# Designing a minibinder against a mycothiol-dependent maleylpyruvate isomerase metal-binding domain-containing protein

Target sequence: MECMTTPADVPDVRDPEQPGRLLTIERDALIPLLRSRADEDFALPVAACPGWSVRALLAHCSAALTRVVENRFEEGVFSPAANDRDIAERDGWTNARVVDELERGLSEAGPVIARADGKLDGLALGEWVHAGDVRETFGEPGAYGGAGLPDALALLARLTRERGHVPLHADLDDQDEPLRLGESGGERPPGRFIGDGPTLVRLCTGRPVDGAPGFELAGVEAKELNIFA

Starting binder: MKKIRGLSLEQRIRKAVYFILDSHVDKYPGFKYTEEDVDRLVSALLKFKSDEDVKKALEVLFEIYDIDKDRQEFTFKIYDNF

Co-folded model of the target and the binder:
Amino acid sequence: MECMTTPADVPDVRDPEQPGRLLTIERDALIPLLRSRADEDFALPVAACPGWSVRALLAHCSAALTRVVENRFEEGVFSPAANDRDIAERDGWTNARVVDELERGLSEAGPVIARADGKLDGLALGEWVHAGDVRETFGEPGAYGGAGLPDALALLARLTRERGHVPLHADLDDQDEPLRLGESGGERPPGRFIGDGPTLVRLCTGRPVDGAPGFELAGVEAKELNIFA
Amino acid sequence: MKKIRGLSLEQRIRKAVYFILDSHVDKYPGFKYTEEDVDRLVSALLKFKSDEDVKKALEVLFEIYDIDKDRQEFTFKIYDNF
Repeated sequence: MECMTTPADVPDVRDPEQPGRLLTIERDALIPLLRSRADEDFALPVAACPGWSVRALLAHCSAALTRVVENRFEEGVFSPAANDRDIAERDGWTNARVVDELERGLSEAGPVIARADGKLDGLALGEWVHAGDVRETFGEPGAYGGAGLPDALALLARLTRERGHVPLHADLDDQDEPLRLGESGGERPPGRFIGDGPTLVRLCTGRPVDGAPGFELAGVEAKELNIFA
Repeated sequence: MKKIRGLSLEQRIRKAVYFILDSHVDKYPGFKYTEEDVDRLVSALLKFKSDEDVKKALEVLFEIYDIDKDRQEFTFKIYDNF
């Protein structure tokens, strides 16, 4: 029987197909939702992204994925100023055109991200998080959850480890084995979390947990978990 | 894996055991354990007849694995969150 050590059970080896799988899952769910919405819904403000409407958020998402597909990474790409220019370039587009561009990006970016040696994995996670922001704005169920959650959590755990974020031991409601986030072997003892996966995602992305199921957090402040801070 | 609210006694014990062993690994990085080790500890703890007796057995594990007070308290939060 194969022996397994829990700190080493989390794969350190990158799965190159994981970001593309996450984007494909989200394409299949998000695009039909967007096409079902009236134009005025695209003007709704996104609480998690102050100053952005759903339209602006989607234009940012579709532009970023299109840059990946087209291999356009000029200096300053993905900066706030570059993102604002990407959004402004789409000001004359219909919402349907933005959604069409997004669908193509979600379909085609995966192979490019797979070949980028992890440099674009954070972009894929960010796109999935933004899909959750859209669902939250529309009052749809399943924000920061659903079929993509296992891949998103695996990406989150690996990315936080690679970036040296605060260590966390996450006891997830639907898993027997804990999820380990953040750096290992540092001087700081790991924080501790009990709860569901979507709540953990909210904490790690600075999204509100006011309506989330009960959770426990100890040894770390919620603000320290935010990977976008 | 689909999650159903309401953890079984075995699931509660298994989560507590994982947390104890992982807390020990955090303190002593050369320490390793296997799924068989977890299964053996869970099986032993399942022999106790009450939550009070399980918690007493967990306290013995805190001694064995040198678990600090803060993590001892969190282990009980894990066990009681069902």

All structures and outcomes here are computed predictions, with no experimental check.

## 1. Asparagine 81 to glutamine

What happens when the binder's asparagine 81 becomes glutamine?

Prediction: A large loss. In the parent, here the starting design, this loop residue only grazes target Ile194. The variant cannot be placed reliably on the target, and so faint a contact does not explain why.

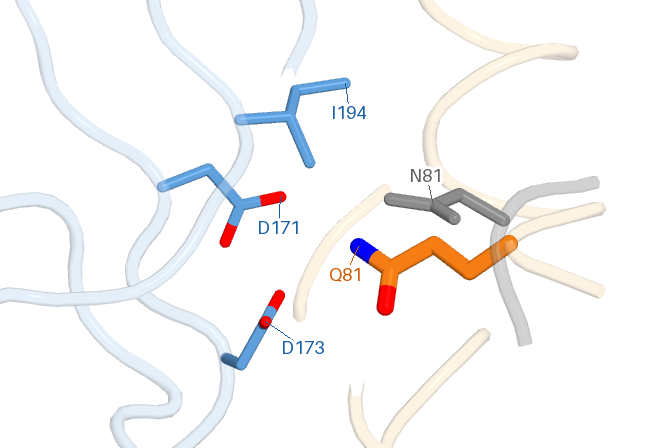
Asparagine 81 to glutamine near target Asp171, Asp173 and Ile194, with old side chains gray, new ones orange and target residues blue throughout the close-ups. Only one of the repeated predictions is pictured each time, with dashes for its possible hydrogen bonds; some don't hold up in repeat predictions, and the text doesn't count them.

## 2. Phenylalanine 74 to leucine

What does changing phenylalanine 74 to leucine do in the binder's fourth helix?

Prediction: The variant ranks worse. Phe74 lies against target strand residues Arg192, Phe193, Ile194, Glu216 and Ala218; with leucine, the binding arrangement becomes uncertain. A smaller, branched side chain probably covers this surface less well.

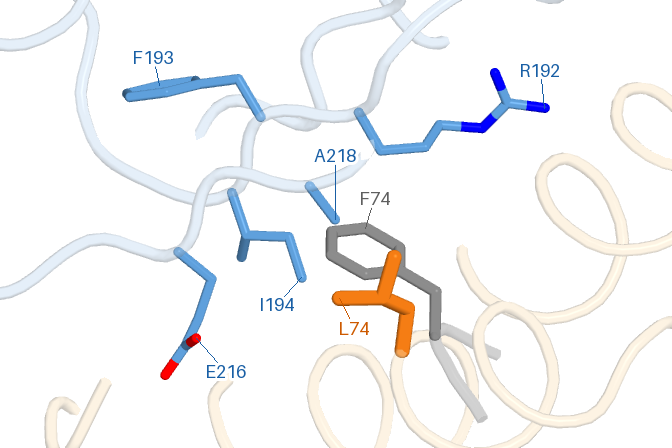
Phenylalanine 74 to leucine beside target Arg192, Phe193, Ile194, Glu216 and Ala218.

## 3. Methionine 1 to glutamine, lysine 15 to asparagine

How does the binder fare with methionine 1 to glutamine and lysine 15 to asparagine together?

Prediction: Far worse, with no dependable placement. Met1 has no lasting target contact, whereas Lys15, in the first helix, forms a salt bridge with target Asp171 and hydrogen bonds to the target backbone at Leu172 and Gln175. Losing lysine's charge and reach is a plausible cause, though neither substitution is tested alone.

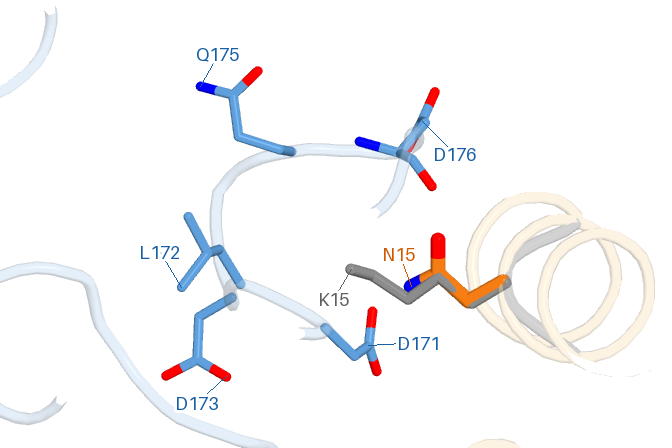
Lysine 15 to asparagine, overlaid on the parent's pose, near target Asp171, Leu172 and Gln175.

## 4. Phenylalanine 74 to glutamate

What if binder phenylalanine 74 becomes glutamate?

Prediction: A loss, again without a trustworthy pose. Glutamate could in principle pair with target Arg192, but it removes the ring and likely brings negative charge near target Ile194 and Glu216. The parent stays.

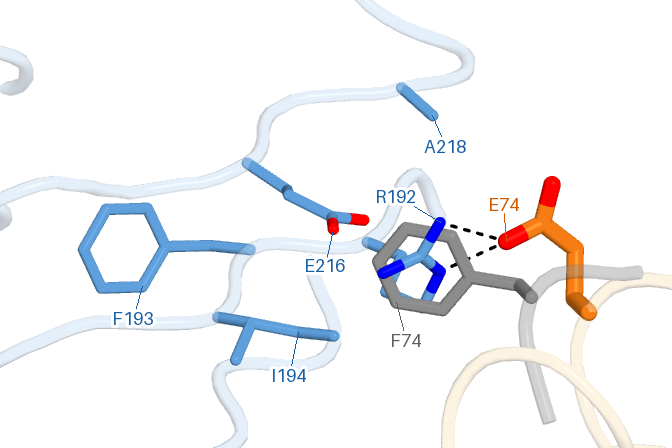
Phenylalanine 74 to glutamate beside target Arg192, Ile194 and Glu216.

## 5. Aspartate 22 to leucine

What follows from changing aspartate 22 to leucine in the binder's first helix?

Prediction: A large gain, and this variant becomes the parent. Asp22 touches target His169 and forms a salt bridge with target Arg180. Leucine instead rests against the target's Pro178 and Arg180. Proline's ring and arginine's carbon chain offer nonpolar surface, and covering it seems worth more than the charge pair.

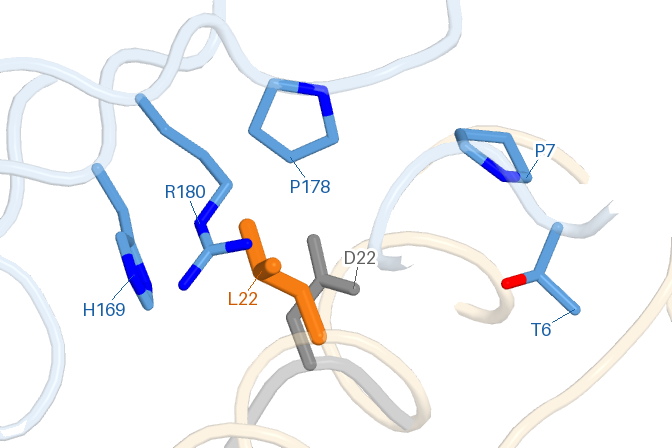
Aspartate 22 to leucine among target His169, Pro178 and Arg180.

## 6. Arginine 71 to aspartate

How does a charge reversal, arginine 71 to aspartate, play out in the binder's fourth helix?

Prediction: It ranks worse. Arg71 leans on target Arg192 despite their like charges and hydrogen bonds to the backbone of target Pro190. Aspartate forms a salt bridge with Arg192 but gives up both contacts, apparently a poor exchange.

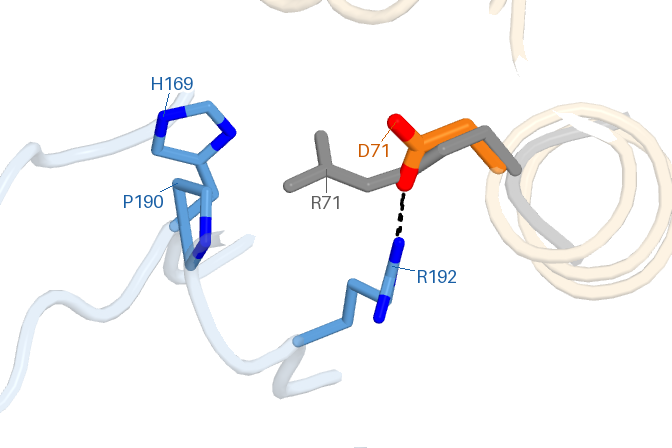
Arginine 71 to aspartate near target His169, Pro190 and Arg192.

## 7. Lysine 2 to arginine

Does lysine 2 to arginine matter in the binder's opening loop?

Prediction: It is predicted to improve binding and is carried forward. Lys2 makes no persistent contact. Arginine forms a salt bridge with target Asp173, hydrogen bonds to the backbone of target Gly214, and lies along the target's Gly195, Gly214 and Phe215. Its flat guanidinium group probably helps by engaging several partners at once.

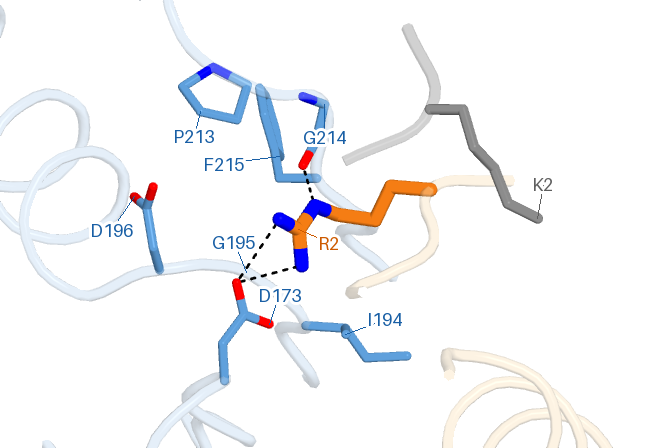
Lysine 2 to arginine, with the old binder overlaid on the new pose, near target Asp173, Gly214 and Phe215.

## 8. Lysine 32 to arginine, tyrosine 33 to phenylalanine

What comes of pairing lysine 32 to arginine with tyrosine 33 to phenylalanine in a binder loop?

Prediction: A large loss. Arg32 keeps lysine's salt bridge with target Asp9 but loses its contact with target Thr6, while Phe33 leaves target Pro7. The binder shifts, separating its Leu22 from target His169 and Arg180 and breaking its Arg71 hydrogen bond to His169. That wider disruption may explain the loss, which cannot be assigned to either substitution.

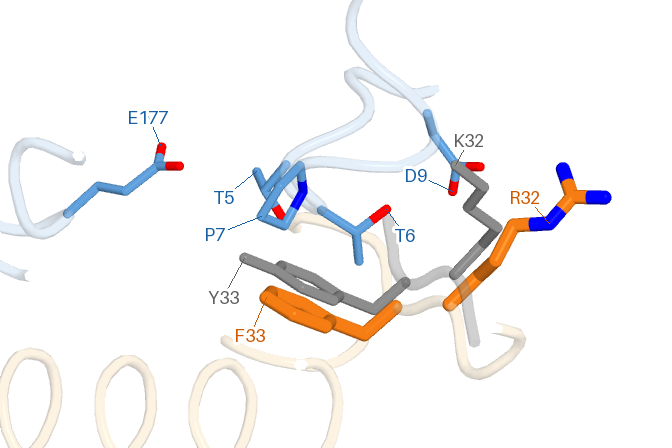
Lysine 32 to arginine and tyrosine 33 to phenylalanine near target Thr6, Pro7 and Asp9.

## 9. Phenylalanine 31 to alanine, isoleucine 64 to leucine

What about phenylalanine 31 to alanine, in that loop, with isoleucine 64 to leucine in the binder's third helix?

Prediction: The pair ranks better and joins the parent. Neither position holds a target contact before or after. Elsewhere, binder Tyr33 gains a hydrogen bond to target Glu177, and binder Asp70 settles against target Arg192. The effect looks indirect, and neither substitution can claim it alone.

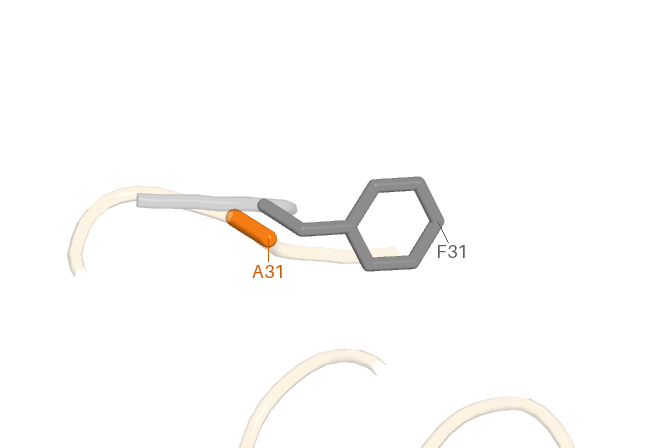
Phenylalanine 31 to alanine, with no target residue close enough to draw.

## 10. Leucine 22 to phenylalanine

What happens when binder leucine 22 becomes phenylalanine?

Prediction: This is predicted to impair binding. Leu22 now touches target His169, Pro178 and Arg180; the ring keeps these neighbors and adds target Pro7 and Glu177. Wider contact brings no benefit, perhaps because leucine's shape fits better.

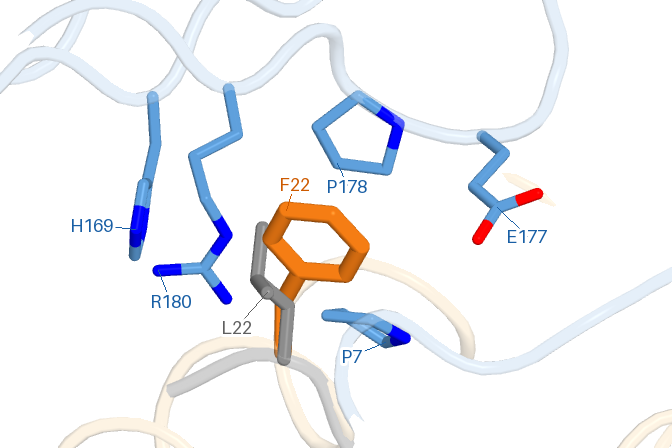
Leucine 22 to phenylalanine among target Pro7, His169, Glu177, Pro178 and Arg180.

## 11. Phenylalanine 74 to tryptophan

How does the binder respond to phenylalanine 74 to tryptophan?

Prediction: It ranks worse. Tryptophan keeps phenylalanine's contacts and reaches target Leu217, while binder Lys77 gains contact with target Ile194 and Glu216. Binder Asp26 exchanges packing for a hydrogen bond at target His169. However, binder Arg71 loses its bond to His169, and binder Asp70 no longer nestles against target Arg192. The extra bulk seems to unsettle its neighbors.

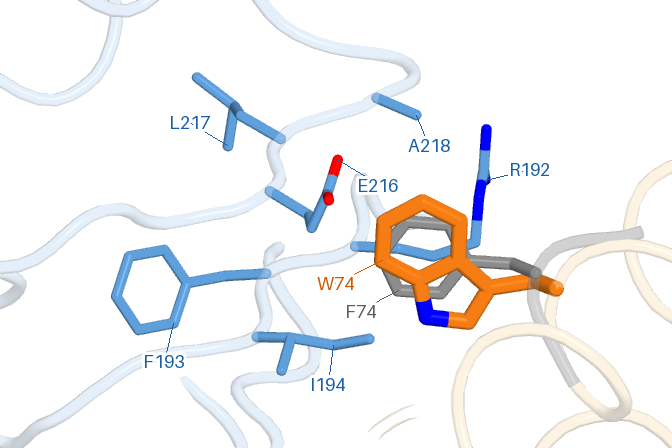
Phenylalanine 74 to tryptophan beside target Arg192, Ile194, Glu216 and Leu217.

## 12. Phenylalanine 74 to tyrosine

What does an added hydroxyl do, in binder phenylalanine 74 to tyrosine?

Prediction: The variant ranks far worse. Tyrosine hydrogen bonds to the backbone of target Arg192 but loses target Phe193 and Glu216, and binder Asp70 loses its packing with Arg192. Satisfying the hydroxyl may pull the ring out of position.

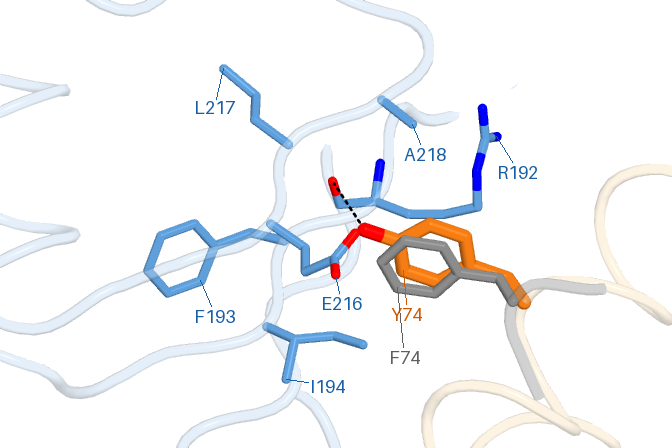
Phenylalanine 74 to tyrosine beside target Arg192, Phe193, Ile194 and Glu216.

## 13. Threonine 34 to leucine, phenylalanine 74 to valine

Where do threonine 34 to leucine and phenylalanine 74 to valine leave the binder?

Prediction: Far behind the parent, its pose uncertain. Thr34, in a loop, has no regular target partner, while valine is probably too small to replace the ring across the target's strands. That fits the other substitutions at 74, although Leu34 could contribute.

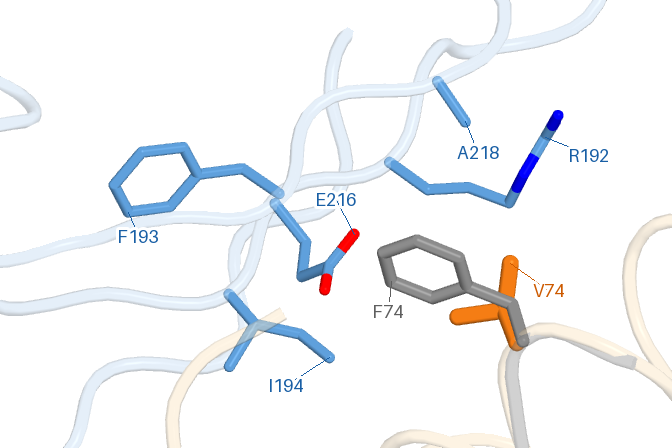
Phenylalanine 74 to valine, overlaid on the parent's pose, near target Arg192, Ile194 and Ala218.

## 14. Tyrosine 33 to glutamine

What is the effect of tyrosine 33 to glutamine in the binder's loop?

Prediction: Essentially none, and the parent stays. Glutamine gives up tyrosine's hydrogen bond to target Glu177 without finding another partner. That bond appears dispensable, so it is a doubtful explanation for variant 9's gain.

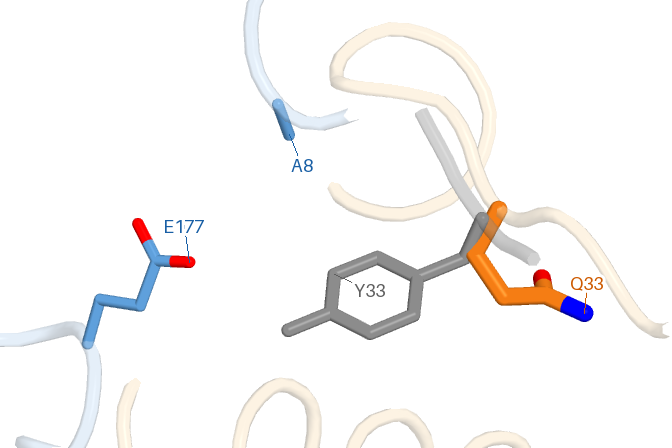
Tyrosine 33 to glutamine near target Ala8 and Glu177.

## 15. Leucine 22 to aspartate

What does binder leucine 22 to aspartate do in the current parent?

Prediction: It brings a large loss. Aspartate restores the salt bridge with target Arg180 and hydrogen bonds to target His169, but leaves target Pro178. Binder Phe19 gains contact with His169, while binder Asp26, Tyr33 and Asp70 lose contacts. This mirrors variant 5, supporting a preference for nonpolar packing here.

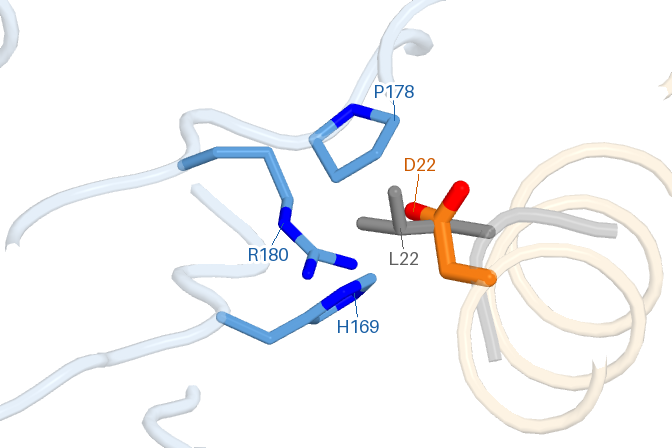
Leucine 22 to aspartate among target His169, Pro178 and Arg180.

## 16. Phenylalanine 19 to tyrosine

How does phenylalanine 19 to tyrosine fare in the binder's first helix?

Prediction: It ranks worse. Either ring rests against target Arg192, but with tyrosine, binder Asp70 loses both its packing and its salt bridge with that arginine. The hydroxyl may disturb how the two helices share it.

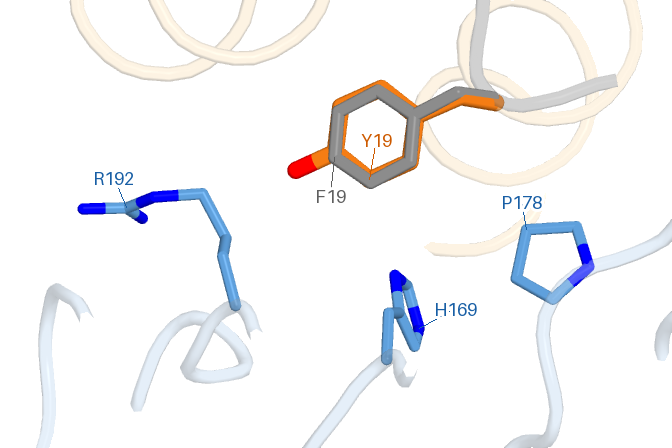
Phenylalanine 19 to tyrosine near target His169, Pro178 and Arg192.

## 17. Threonine 34 to serine

What follows from binder threonine 34 to serine?

Prediction: The ranking is about level, and threonine stays. It has no sustained target contact and serine only brushes target Thr6, so the methyl group seems unimportant.

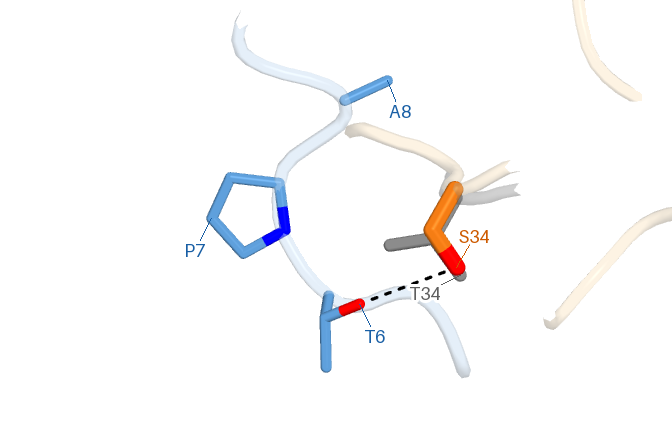
Threonine 34 to serine near target Thr6, Pro7 and Ala8.

## What this target wants from a binder

The best design is variant 9, which ranks far better than the start and has a confidently modelled interface. It carries lysine 2 to arginine, aspartate 22 to leucine, phenylalanine 31 to alanine and isoleucine 64 to leucine.

Final binder: MRKIRGLSLEQRIRKAVYFILLSHVDKYPGAKYTEEDVDRLVSALLKFKSDEDVKKALEVLFELYDIDKDRQEFTFKIYDNF

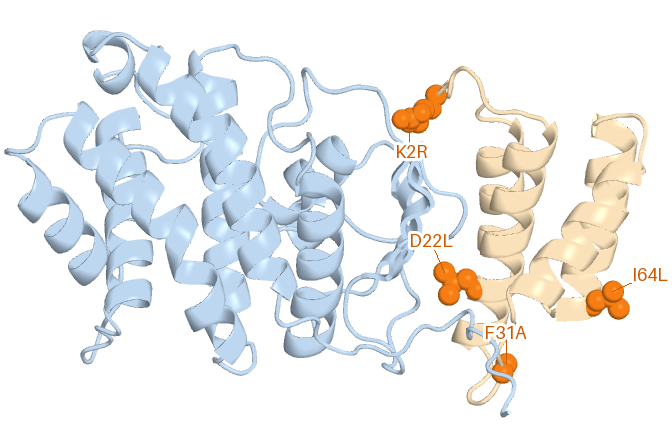
The final complex, with the target pale blue, the binder pale orange and side chains that differ from the start as orange spheres.

The predictions favor well-fitted nonpolar side chains on the binder's first and fourth helices: leucine at 22 against target His169, Pro178 and Arg180, phenylalanine at 19 against target Arg192, and phenylalanine at 74 across the strands around target Ile194. They also favor long, positive side chains: arginine at 2 for target Asp173 and the Gly214 backbone, arginine at 71 for the Pro190 backbone, and probably lysine at 15 for target Asp171. Binder Asp70 loses contact with target Arg192 in several poorer variants, so that pairing seems worth preserving.

The predictions argue against extra bulk at binder positions 22 and 74, hydroxyls on the rings at 19 and 74, a smaller or charged residue at 74, and glutamine at 81. Aspartate at 22 or 71 is also disfavored: a salt bridge there does not appear to repay the contacts it displaces.